Mutating an antibody Fv against the ribosome assembly RNA-binding protein YhbY

The target was YhbY from Eubacteriales: MINGKQRAMLRKMGNRLDPTIQIGKGGINENVINEARRELFDKELVKISVLRNVPESTKQISDEIARQTGAEVVQVIGRKFVLYKRNEEEPIIML

The starting Fv, with each chain numbered sequentially: VH: EVQLQQSGPELEKPGASVKISCKASGYTFTDYAMNWVKQSNGKSLEWIGNIIPRYELASYNQKFKGRATLTVDKSSSTAYMQLKSLTSEDSAVYYCARSELRSPYFDYWGQGTTLTVSS VL: DIQMTQSPASLSASVGETVTITCRASKNIGSKLAWYQQKQGKSPQLLVYNANNLAEGVPSRFSGSGSGTQFSLKINSLQPEDFGSYYCQHYKYYPLTFGGGTKLEIK

Predicted structure:
Amino acid sequence: MINGKQRAMLRKMGNRLDPTIQIGKGGINENVINEARRELFDKELVKISVLRNVPESTKQISDEIARQTGAEVVQVIGRKFVLYKRNEEEPIIML
Amino acid sequence: EVQLQQSGPELEKPGASVKISCKASGYTFTDYAMNWVKQSNGKSLEWIGNIIPRYELASYNQKFKGRATLTVDKSSSTAYMQLKSLTSEDSAVYYCARSELRSPYFDYWGQGTTLTVSS
Amino acid sequence: DIQMTQSPASLSASVGETVTITCRASKNIGSKLAWYQQKQGKSPQLLVYNANNLAEGVPSRFSGSGSGTQFSLKINSLQPEDFGSYYCQHYKYYPLTFGGGTKLEIK
Repeated sequence: MINGKQRAMLRKMGNRLDPTIQIGKGGINENVINEARRELFDKELVKISVLRNVPESTKQISDEIARQTGAEVVQVIGRKFVLYKRNEEEPIIML
Repeated sequence: EVQLQQSGPELEKPGASVKISCKASGYTFTDYAMNWVKQSNGKSLEWIGNIIPRYELASYNQKFKGRATLTVDKSSSTAYMQLKSLTSEDSAVYYCARSELRSPYFDYWGQGTTLTVSS
Repeated sequence: DIQMTQSPASLSASVGETVTITCRASKNIGSKLAWYQQKQGKSPQLLVYNANNLAEGVPSRFSGSGSGTQFSLKINSLQPEDFGSYYCQHYKYYPLTFGGGTKLEIK
């Protein structure tokens, strides 16, 4: 579990990311979860966008994807959120 | 095909600052780390630090922390190293060098930038 | 910090000879070691990574060996273009550090 200093560092990095995953009308499904798992494994820090036509809140979506991927929610801003998961085998981001 | 093109030689006075650029081409800039290495007297090699462009995340050798600043411009695939409060001991050749994120050996090097600091 | 001790500091050899350069790490670095060649007035170039893998385009007369704390770079049948300086570098922990270099001169 990341501490407050680590979270602040991850938030700074996350501000500069472009989203690589978009969540549309289909919401959370196995394809979204598998894509999130691959991206977290490869990059450790991932930004996801939620399209305007999605009825669930961005917070609800971020919490559920984090739960299913074992990631931590770094921040939620508008319709975007950032997840972090350390790659325990070969970490990239040194906190 | 991978090329790292550095900015030209610099002549500065003690106390000044310098900013050296390293333009990358032939690969996806955000997939690799950019390292900076100092070579003193044509001999000693010292790692200054690196930056991961995707996250703009810099790591520094403690010896240079506080004086060196590593940045990138992702849109131009260019890395920068700024060194402030120059002394004559900063006179050296400075290299940028690419590495993989998880295995930081340096597979491609820039041509070097000579910095001369004299009064 | 991991100290890399490289020996010899300089070496004179004739074309056709076989030379060996050694590098010792102050802590176990596994196989996280690279070798570089630097010709006079040029940038370093990667020769070996992961202790014993030749970089692309490097002639087979070069070979790296070792693990843990003891490493070697061997150059068989020395050619005129091989003279210059050689450096080892570990990449196990930050900071990344280099050996002091070996200057290889032709007799």

Every structure and outcome here was computed, and none comes from a binding measurement.

The first variant had arginine in place of heavy-chain Tyr55 (CDR-H2), isoleucine in place of Leu101 and tyrosine in place of Arg102 (both CDR-H3). It was classed as reducing predicted affinity. Neither it nor the starting design could be placed reliably on the target, so contacts cannot explain the drop.

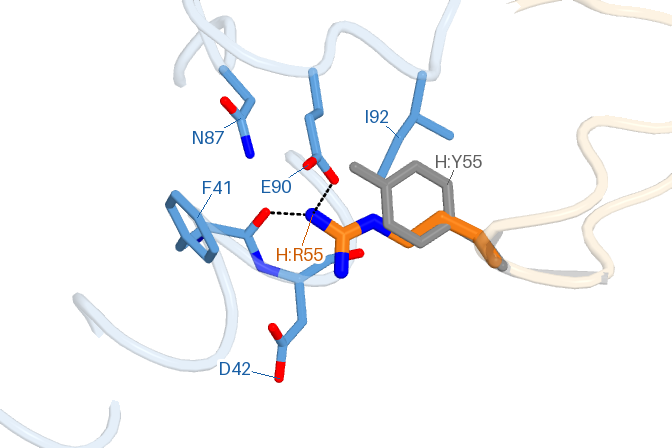
Arginine in place of heavy-chain Tyr55, with the old binder laid onto the new pose (old side chain gray, new orange, target Phe41, Asp42, Glu90 and Ile92 blue). The close-ups each come from a single predicted structure, whose polar contacts are dashed; the text follows the consensus of the predictions, so the two can differ.

When leucine in place of heavy-chain Arg54 (CDR-H2) and asparagine in place of light-chain Ser31 (CDR-L1) were introduced, the predicted complex was weaker than the starting one. Its position remained uncertain, leaving no contacts to interpret.

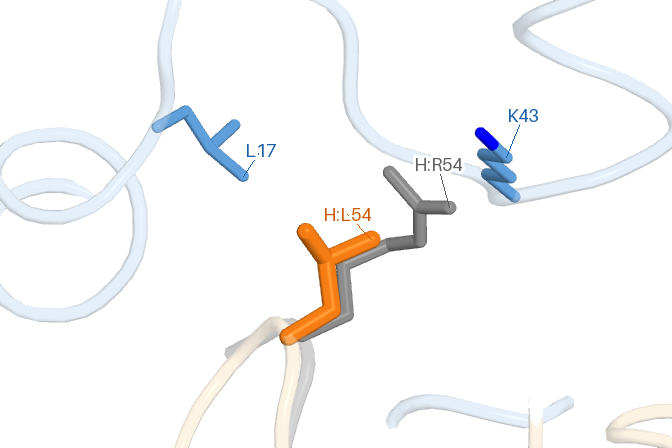
Leucine in place of heavy-chain Arg54, with target Leu17 and Lys43.

With leucine in place of heavy-chain Arg54, valine in place of Tyr55 and glutamine in place of Asp107 (CDR-H3), predicted affinity was compromised. Removing charges from both loops produced no dependable binding mode.

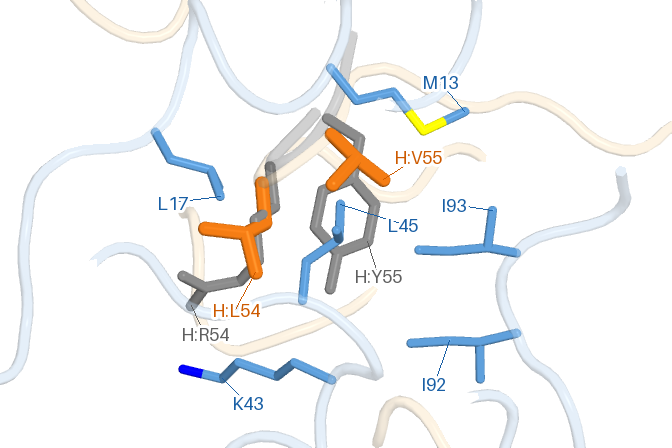
Valine and leucine in place of heavy-chain Tyr55 and Arg54, with target Met13, Leu17 and Leu45.

The next variant, alanine in place of heavy-chain Arg54, phenylalanine in place of Tyr55 and asparagine in place of Ser99 (CDR-H3), was classed as lowering predicted affinity. Again the placement was too doubtful to suggest why, and the starting design remained the best so far.

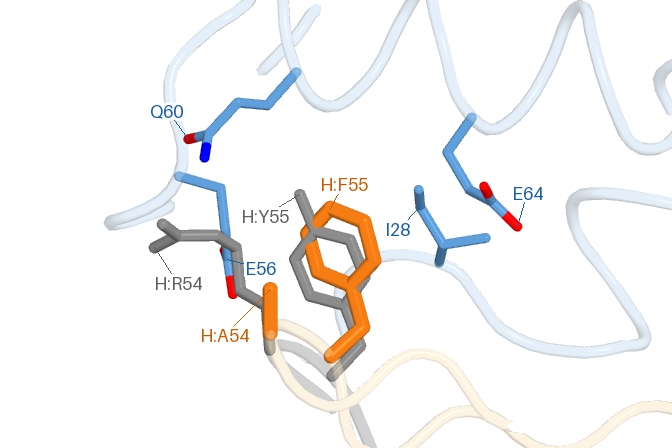
Phenylalanine and alanine in place of heavy-chain Tyr55 and Arg54, with the old binder laid onto the new pose and target Ile28, Glu56 and Gln60.

When tyrosine in place of heavy-chain Arg54, phenylalanine in place of Leu57 (CDR-H2) and lysine in place of Arg102 went in, the predicted complex was far tighter, and all three were kept. A well-defined interface appeared. Tyr54 lay against the target's Leu17 and Lys43. Phe57 settled against target Met9 and Met13, on a helix, and Ile93 and Met94, in the C-terminal loop. Lys102 formed a salt bridge with target Asp42 and touched Glu90 and Ile92. Flexible methionines mould well around an aromatic ring, so Phe57 plausibly helped, though no mutation was isolated.

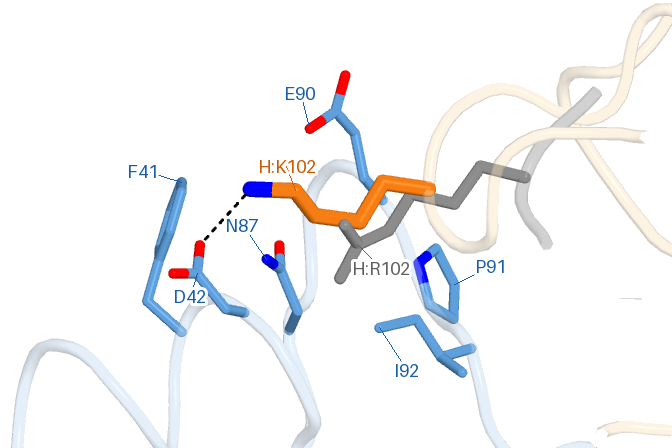
Lysine in place of heavy-chain Arg102, with target Asp42, Glu90 and Ile92.

For phenylalanine in place of heavy-chain Tyr54, glutamine in place of Phe57 and phenylalanine in place of Leu101, predicted affinity fell far below the best design so far. The defined binding mode vanished. Polar glutamine probably suited the methionine-rich patch poorly, but position 54 also lost its hydroxyl, and position 101, which had rested on target Ile92, became bulkier.

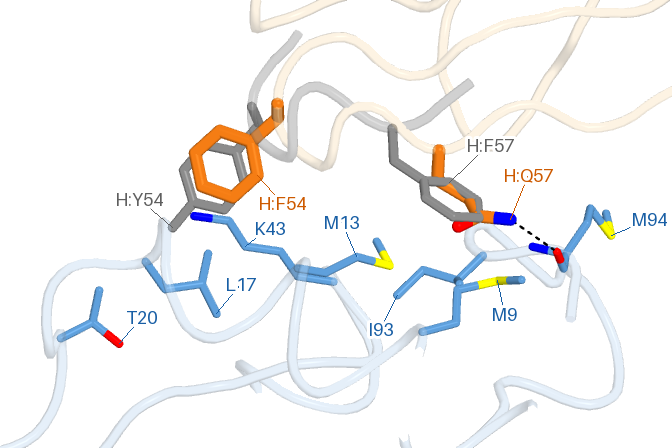
Glutamine and phenylalanine in place of heavy-chain Phe57 and Tyr54, with target Met9, Met13, Leu17 and Ile93.

Arginine in place of heavy-chain Lys102, glutamine in place of heavy-chain Ser103 (CDR-H3) and tryptophan in place of light-chain Tyr94 (CDR-L3) were together classed as enhancing predicted affinity, and became part of the best design so far. Arg102, the original residue, kept the salt bridge to target Asp42, added one to Glu90 and reached Phe41; its broad guanidinium group can span neighbouring carboxylates. Where Ser103 had only grazed target Glu90, the longer glutamine hydrogen-bonded to it. Trp94 preserved the contact with target Met94 and added a hydrogen bond to the backbone of Pro91. Any of these could have contributed.

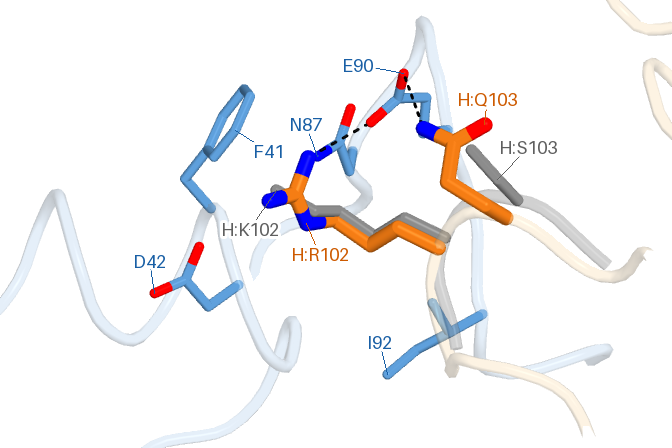
Arginine and glutamine in place of heavy-chain Lys102 and Ser103, with target Phe41, Asp42 and Glu90.

When phenylalanine in place of heavy-chain Tyr54, glutamine in place of Phe57 and phenylalanine in place of Leu101 were introduced on this new background, the modelled complex was much weaker. The Fv again had no settled position. Evidently the added polar contacts could not make up for disturbing the residues facing target Leu17, Met13 and Ile92.

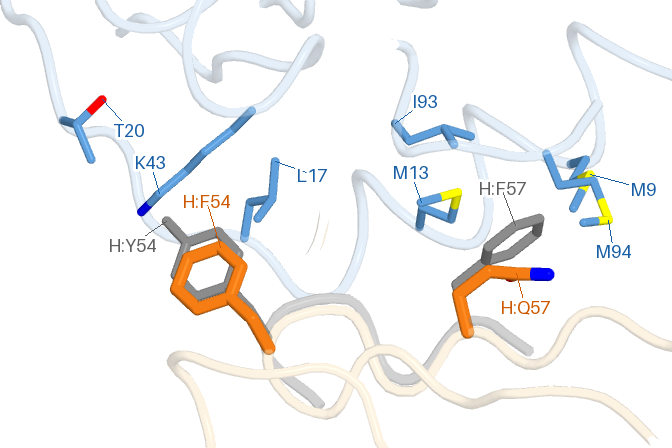
Glutamine and phenylalanine in place of heavy-chain Phe57 and Tyr54, with target Met9, Met13, Lys43 and Ile93.

With phenylalanine in place of heavy-chain Tyr54, valine in place of Tyr55 and threonine in place of Ser59 (CDR-H2), predicted affinity was severely compromised and the placement became unreliable. Tyr55 had nestled among target Met13, Leu17, Leu45 and Ile93, hydrogen-bonding to the backbone of Lys43 and Leu45. Valine has neither that reach nor a hydroxyl, making it a likely cause, although Ser59 had also contacted the target, at Met94.

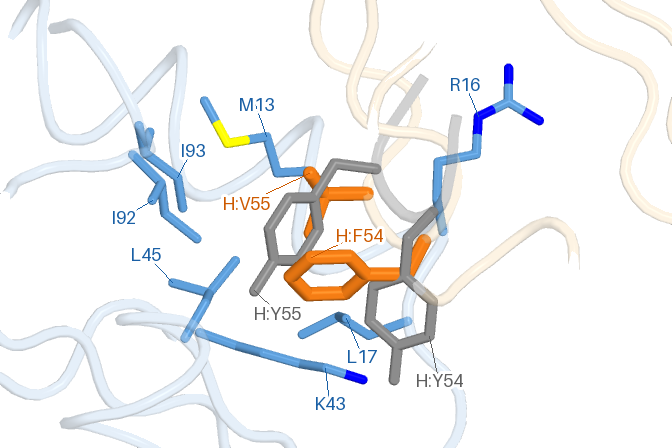
Valine and phenylalanine in place of heavy-chain Tyr55 and Tyr54, with target Met13, Leu17, Lys43 and Leu45.

A variant with methionine in place of heavy-chain Tyr55, asparagine in place of heavy-chain Arg102 and asparagine in place of light-chain Lys92 (CDR-L3) was classed as greatly reducing predicted affinity. No trustworthy interface remained. Methionine is hydrophobic but cannot reproduce tyrosine's hydrogen bonding, and neutral asparagine cannot form salt bridges with target Asp42 and Glu90. Lys92 had only brushed target Glu89, so it probably mattered less.

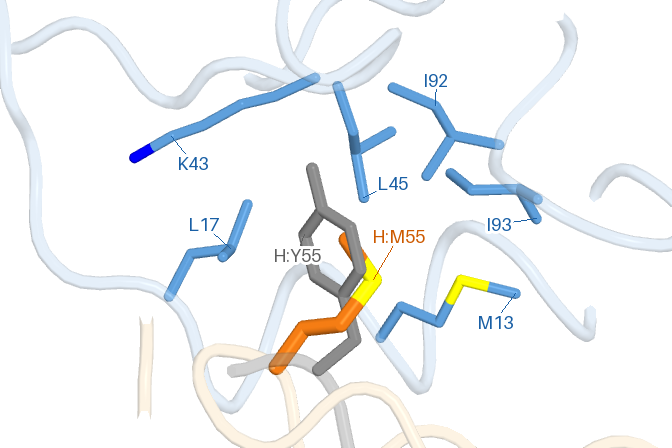
Methionine in place of heavy-chain Tyr55, with target Met13, Leu17, Leu45 and Ile93.

When valine in place of heavy-chain Ile52 (CDR-H2), glutamate in place of Tyr54 and histidine in place of Arg102 were introduced, the predicted complex was far weaker and its geometry uncertain. Ile52 had made only slight contact with target Ile92. Likelier costs were a negative charge beside target Leu17 and a short, mostly neutral histidine facing the acidic patch.

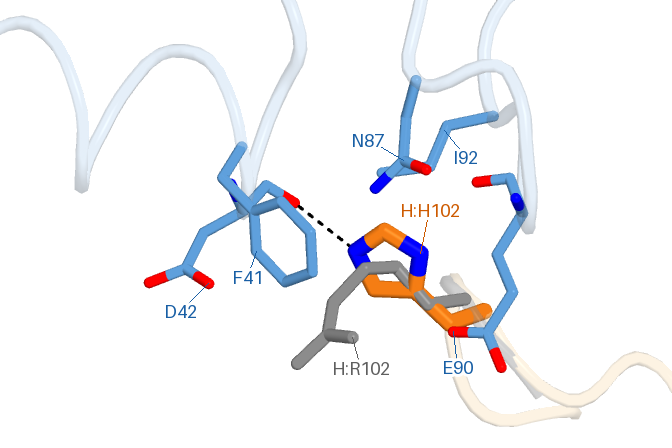
Histidine in place of heavy-chain Arg102, with target Asp42, Glu90 and Ile92.

For tryptophan in place of heavy-chain Tyr55, leucine in place of Glu56 (CDR-H2) and tyrosine in place of Phe57, predicted affinity dropped sharply, with no clear binding mode. Leucine could not keep Glu56's salt bridge to target Arg16, and tryptophan may have been too bulky for Tyr55's niche. Position 57, which had faced target Met9, Met13 and Ile93, could not be judged separately.

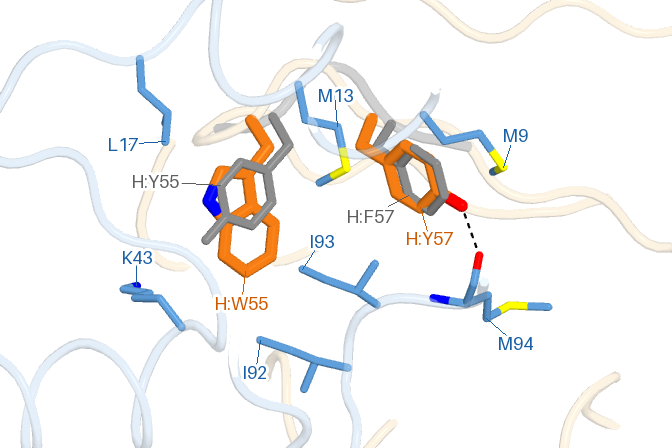
Tryptophan and tyrosine in place of heavy-chain Tyr55 and Phe57, with target Met9, Met13, Leu17 and Ile93.

Asparagine in place of heavy-chain Tyr55, methionine in place of Glu56 and phenylalanine in place of Leu101 were classed as strongly reducing predicted affinity. The Fv could no longer be positioned with confidence. Asparagine can hydrogen-bond but offers little surface to target Met13 and Leu17, while methionine has no charge for target Arg16. The larger side chain beside target Ile92 may also have hurt.

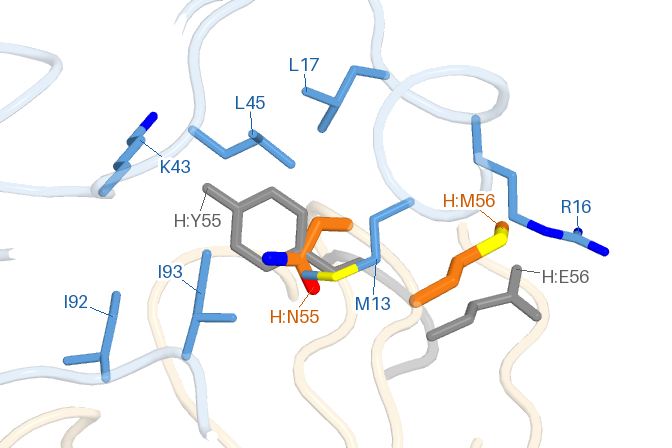
Asparagine and methionine in place of heavy-chain Tyr55 and Glu56, with target Met13, Arg16 and Leu17.

When aspartate in place of heavy-chain Tyr54, glutamine in place of Glu56 and serine in place of Arg102 went in, the modelled complex was much weaker and poorly defined. Besides putting an acid where Tyr54 had met target Leu17, this removed the charges paired with target Arg16, Asp42 and Glu90. Polarity alone apparently could not substitute.

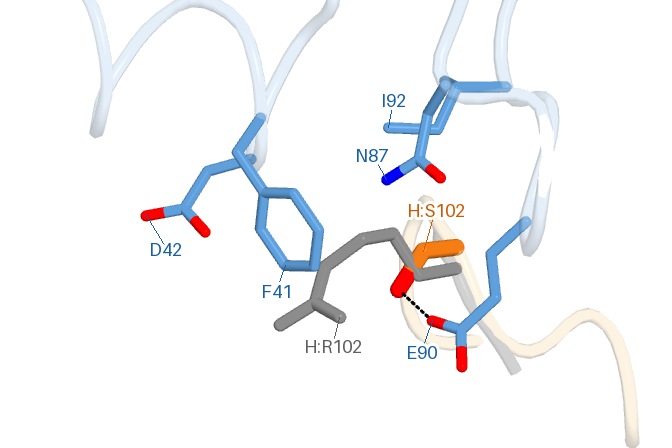
Serine in place of heavy-chain Arg102, with target Phe41, Asp42 and Glu90.

With just phenylalanine in place of heavy-chain Tyr54 and glutamine in place of Phe57, predicted affinity was badly compromised. Leu101 was intact this time, so the pair sufficed to unsettle the interface. Losing the ring against target Met9, Met13 and Ile93 seems the likelier cause, as it was the more drastic chemical change.

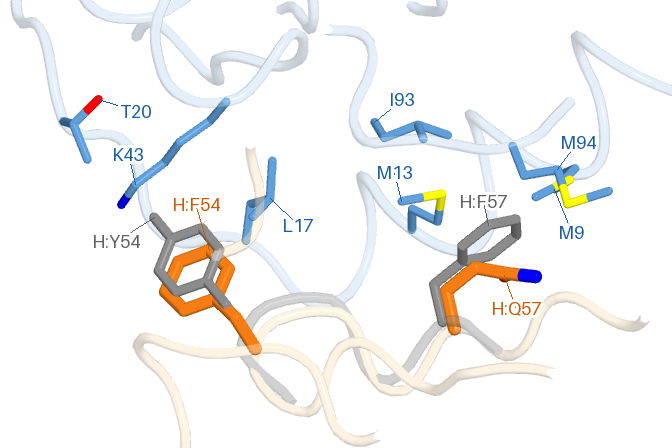
Glutamine and phenylalanine in place of heavy-chain Phe57 and Tyr54, with target Met9, Met13, Leu17 and Met94.

The variant with phenylalanine in place of heavy-chain Tyr55 and leucine in place of Phe57 was classed as greatly lowering predicted affinity. Both side chains stayed hydrophobic, yet no reliable placement survived. This suggests that Tyr55's hydroxyl, which bonded to the target backbone, or the ring at 57, or both, supplied something hydrophobicity alone did not.

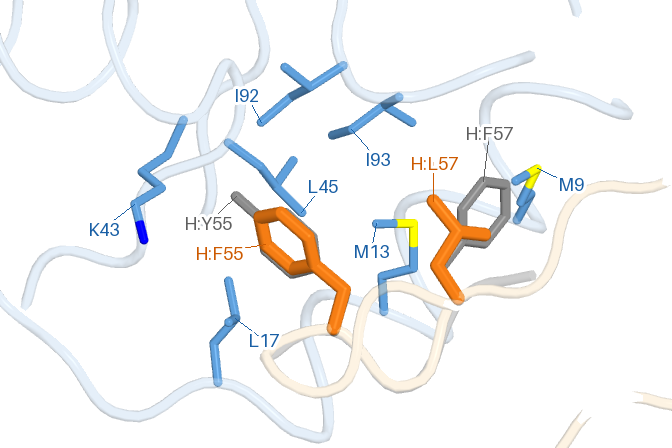
Phenylalanine and leucine in place of heavy-chain Tyr55 and Phe57, with target Met13, Lys43, Leu45 and Ile93.

When valine in place of heavy-chain Tyr55, aspartate in place of Glu56 and leucine in place of Phe57 were introduced, the predicted complex was far weaker, with its arrangement in doubt. All three side chains shrank. Aspartate kept the charge but may have fallen short of target Arg16, and neither ring remained against target Met13 and Ile93.

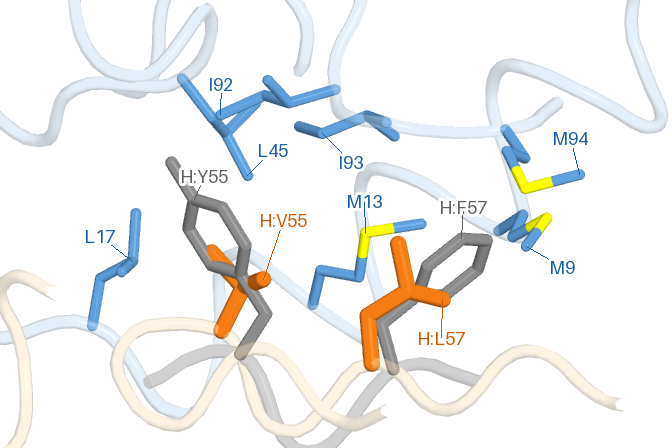
Valine and leucine in place of heavy-chain Tyr55 and Phe57, with target Met9, Met13, Leu45 and Ile93.

For serine in place of heavy-chain Tyr54 and tyrosine in place of Phe57, predicted affinity improved, and both were kept. Ser54 gave up the packing against target Leu17 and Lys43, only skimming Arg16 and Leu17, so a ring there was evidently dispensable. Tyr57 retained the contacts with target Met9, Met13 and Ile93, and also lay against Met94 and hydrogen-bonded to its backbone. That bond plausibly explains the gain, though the two mutations were not separated. The earlier loss with Tyr57 therefore probably arose at positions 55 and 56.

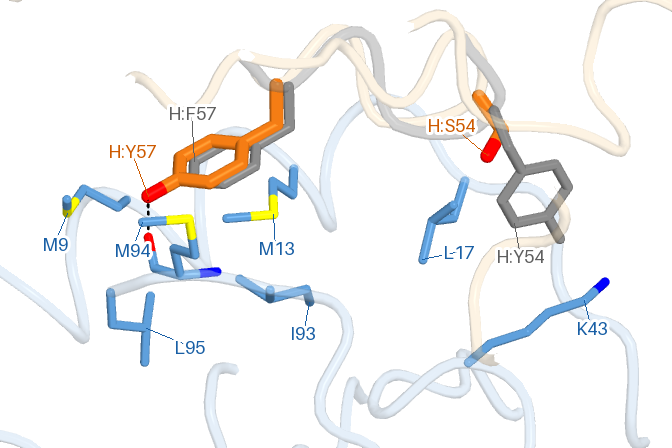
Tyrosine and serine in place of heavy-chain Phe57 and Tyr54, with target Met9, Met13, Ile93 and Met94.

This was the best design overall, predicted to bind far better than the start and with a confidently modelled interface. It differed from the start at heavy-chain Ser54, Tyr57 and Gln103 and light-chain Trp94.

The final sequence: VH: EVQLQQSGPELEKPGASVKISCKASGYTFTDYAMNWVKQSNGKSLEWIGNIIPSYEYASYNQKFKGRATLTVDKSSSTAYMQLKSLTSEDSAVYYCARSELRQPYFDYWGQGTTLTVSS VL: DIQMTQSPASLSASVGETVTITCRASKNIGSKLAWYQQKQGKSPQLLVYNANNLAEGVPSRFSGSGSGTQFSLKINSLQPEDFGSYYCQHYKYWPLTFGGGTKLEIK

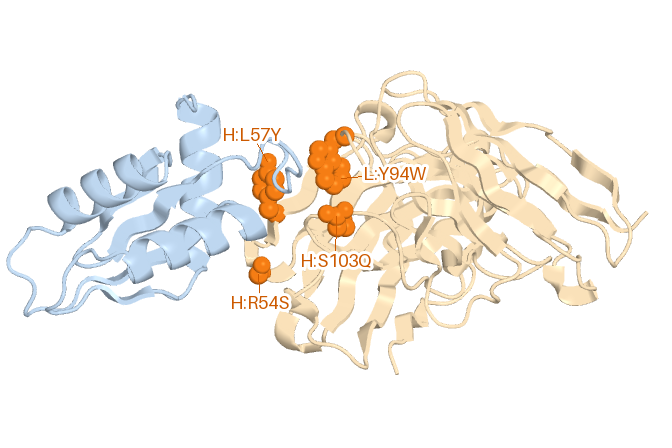
The whole final complex, target pale blue and binder pale orange, with side chains that differ from the start as orange spheres.

On the target's hydrophobic surface, the predictions favored tyrosines at heavy-chain 55 and 57. Their rings covered Met9, Met13, Leu17, Leu45 and Ile93, and they hydrogen-bonded to the backbone of Lys43 and Met94, respectively. Heavy-chain Ile52 and Leu101 covered target Ile92, while heavy-chain Ser59 and light-chain Trp94 met target Met94, the tryptophan also bonding to the Pro91 backbone. Heavy-chain 54 could be small.

Around this, the predictions favored complementary charges: heavy-chain Glu56 for target Arg16, heavy-chain Arg102 for Asp42 and Glu90, and light-chain Lys32 and Lys92 for Glu90 and Glu89. Heavy-chain Gln103 added a hydrogen bond to target Glu90. They disfavored variants that replaced heavy-chain Tyr55 or Glu56, removed the ring at 57 or the positive charge at 102, or put an acid at 54 or phenylalanine at 101. Because mutations always came in groups, each of these preferences remains an inference.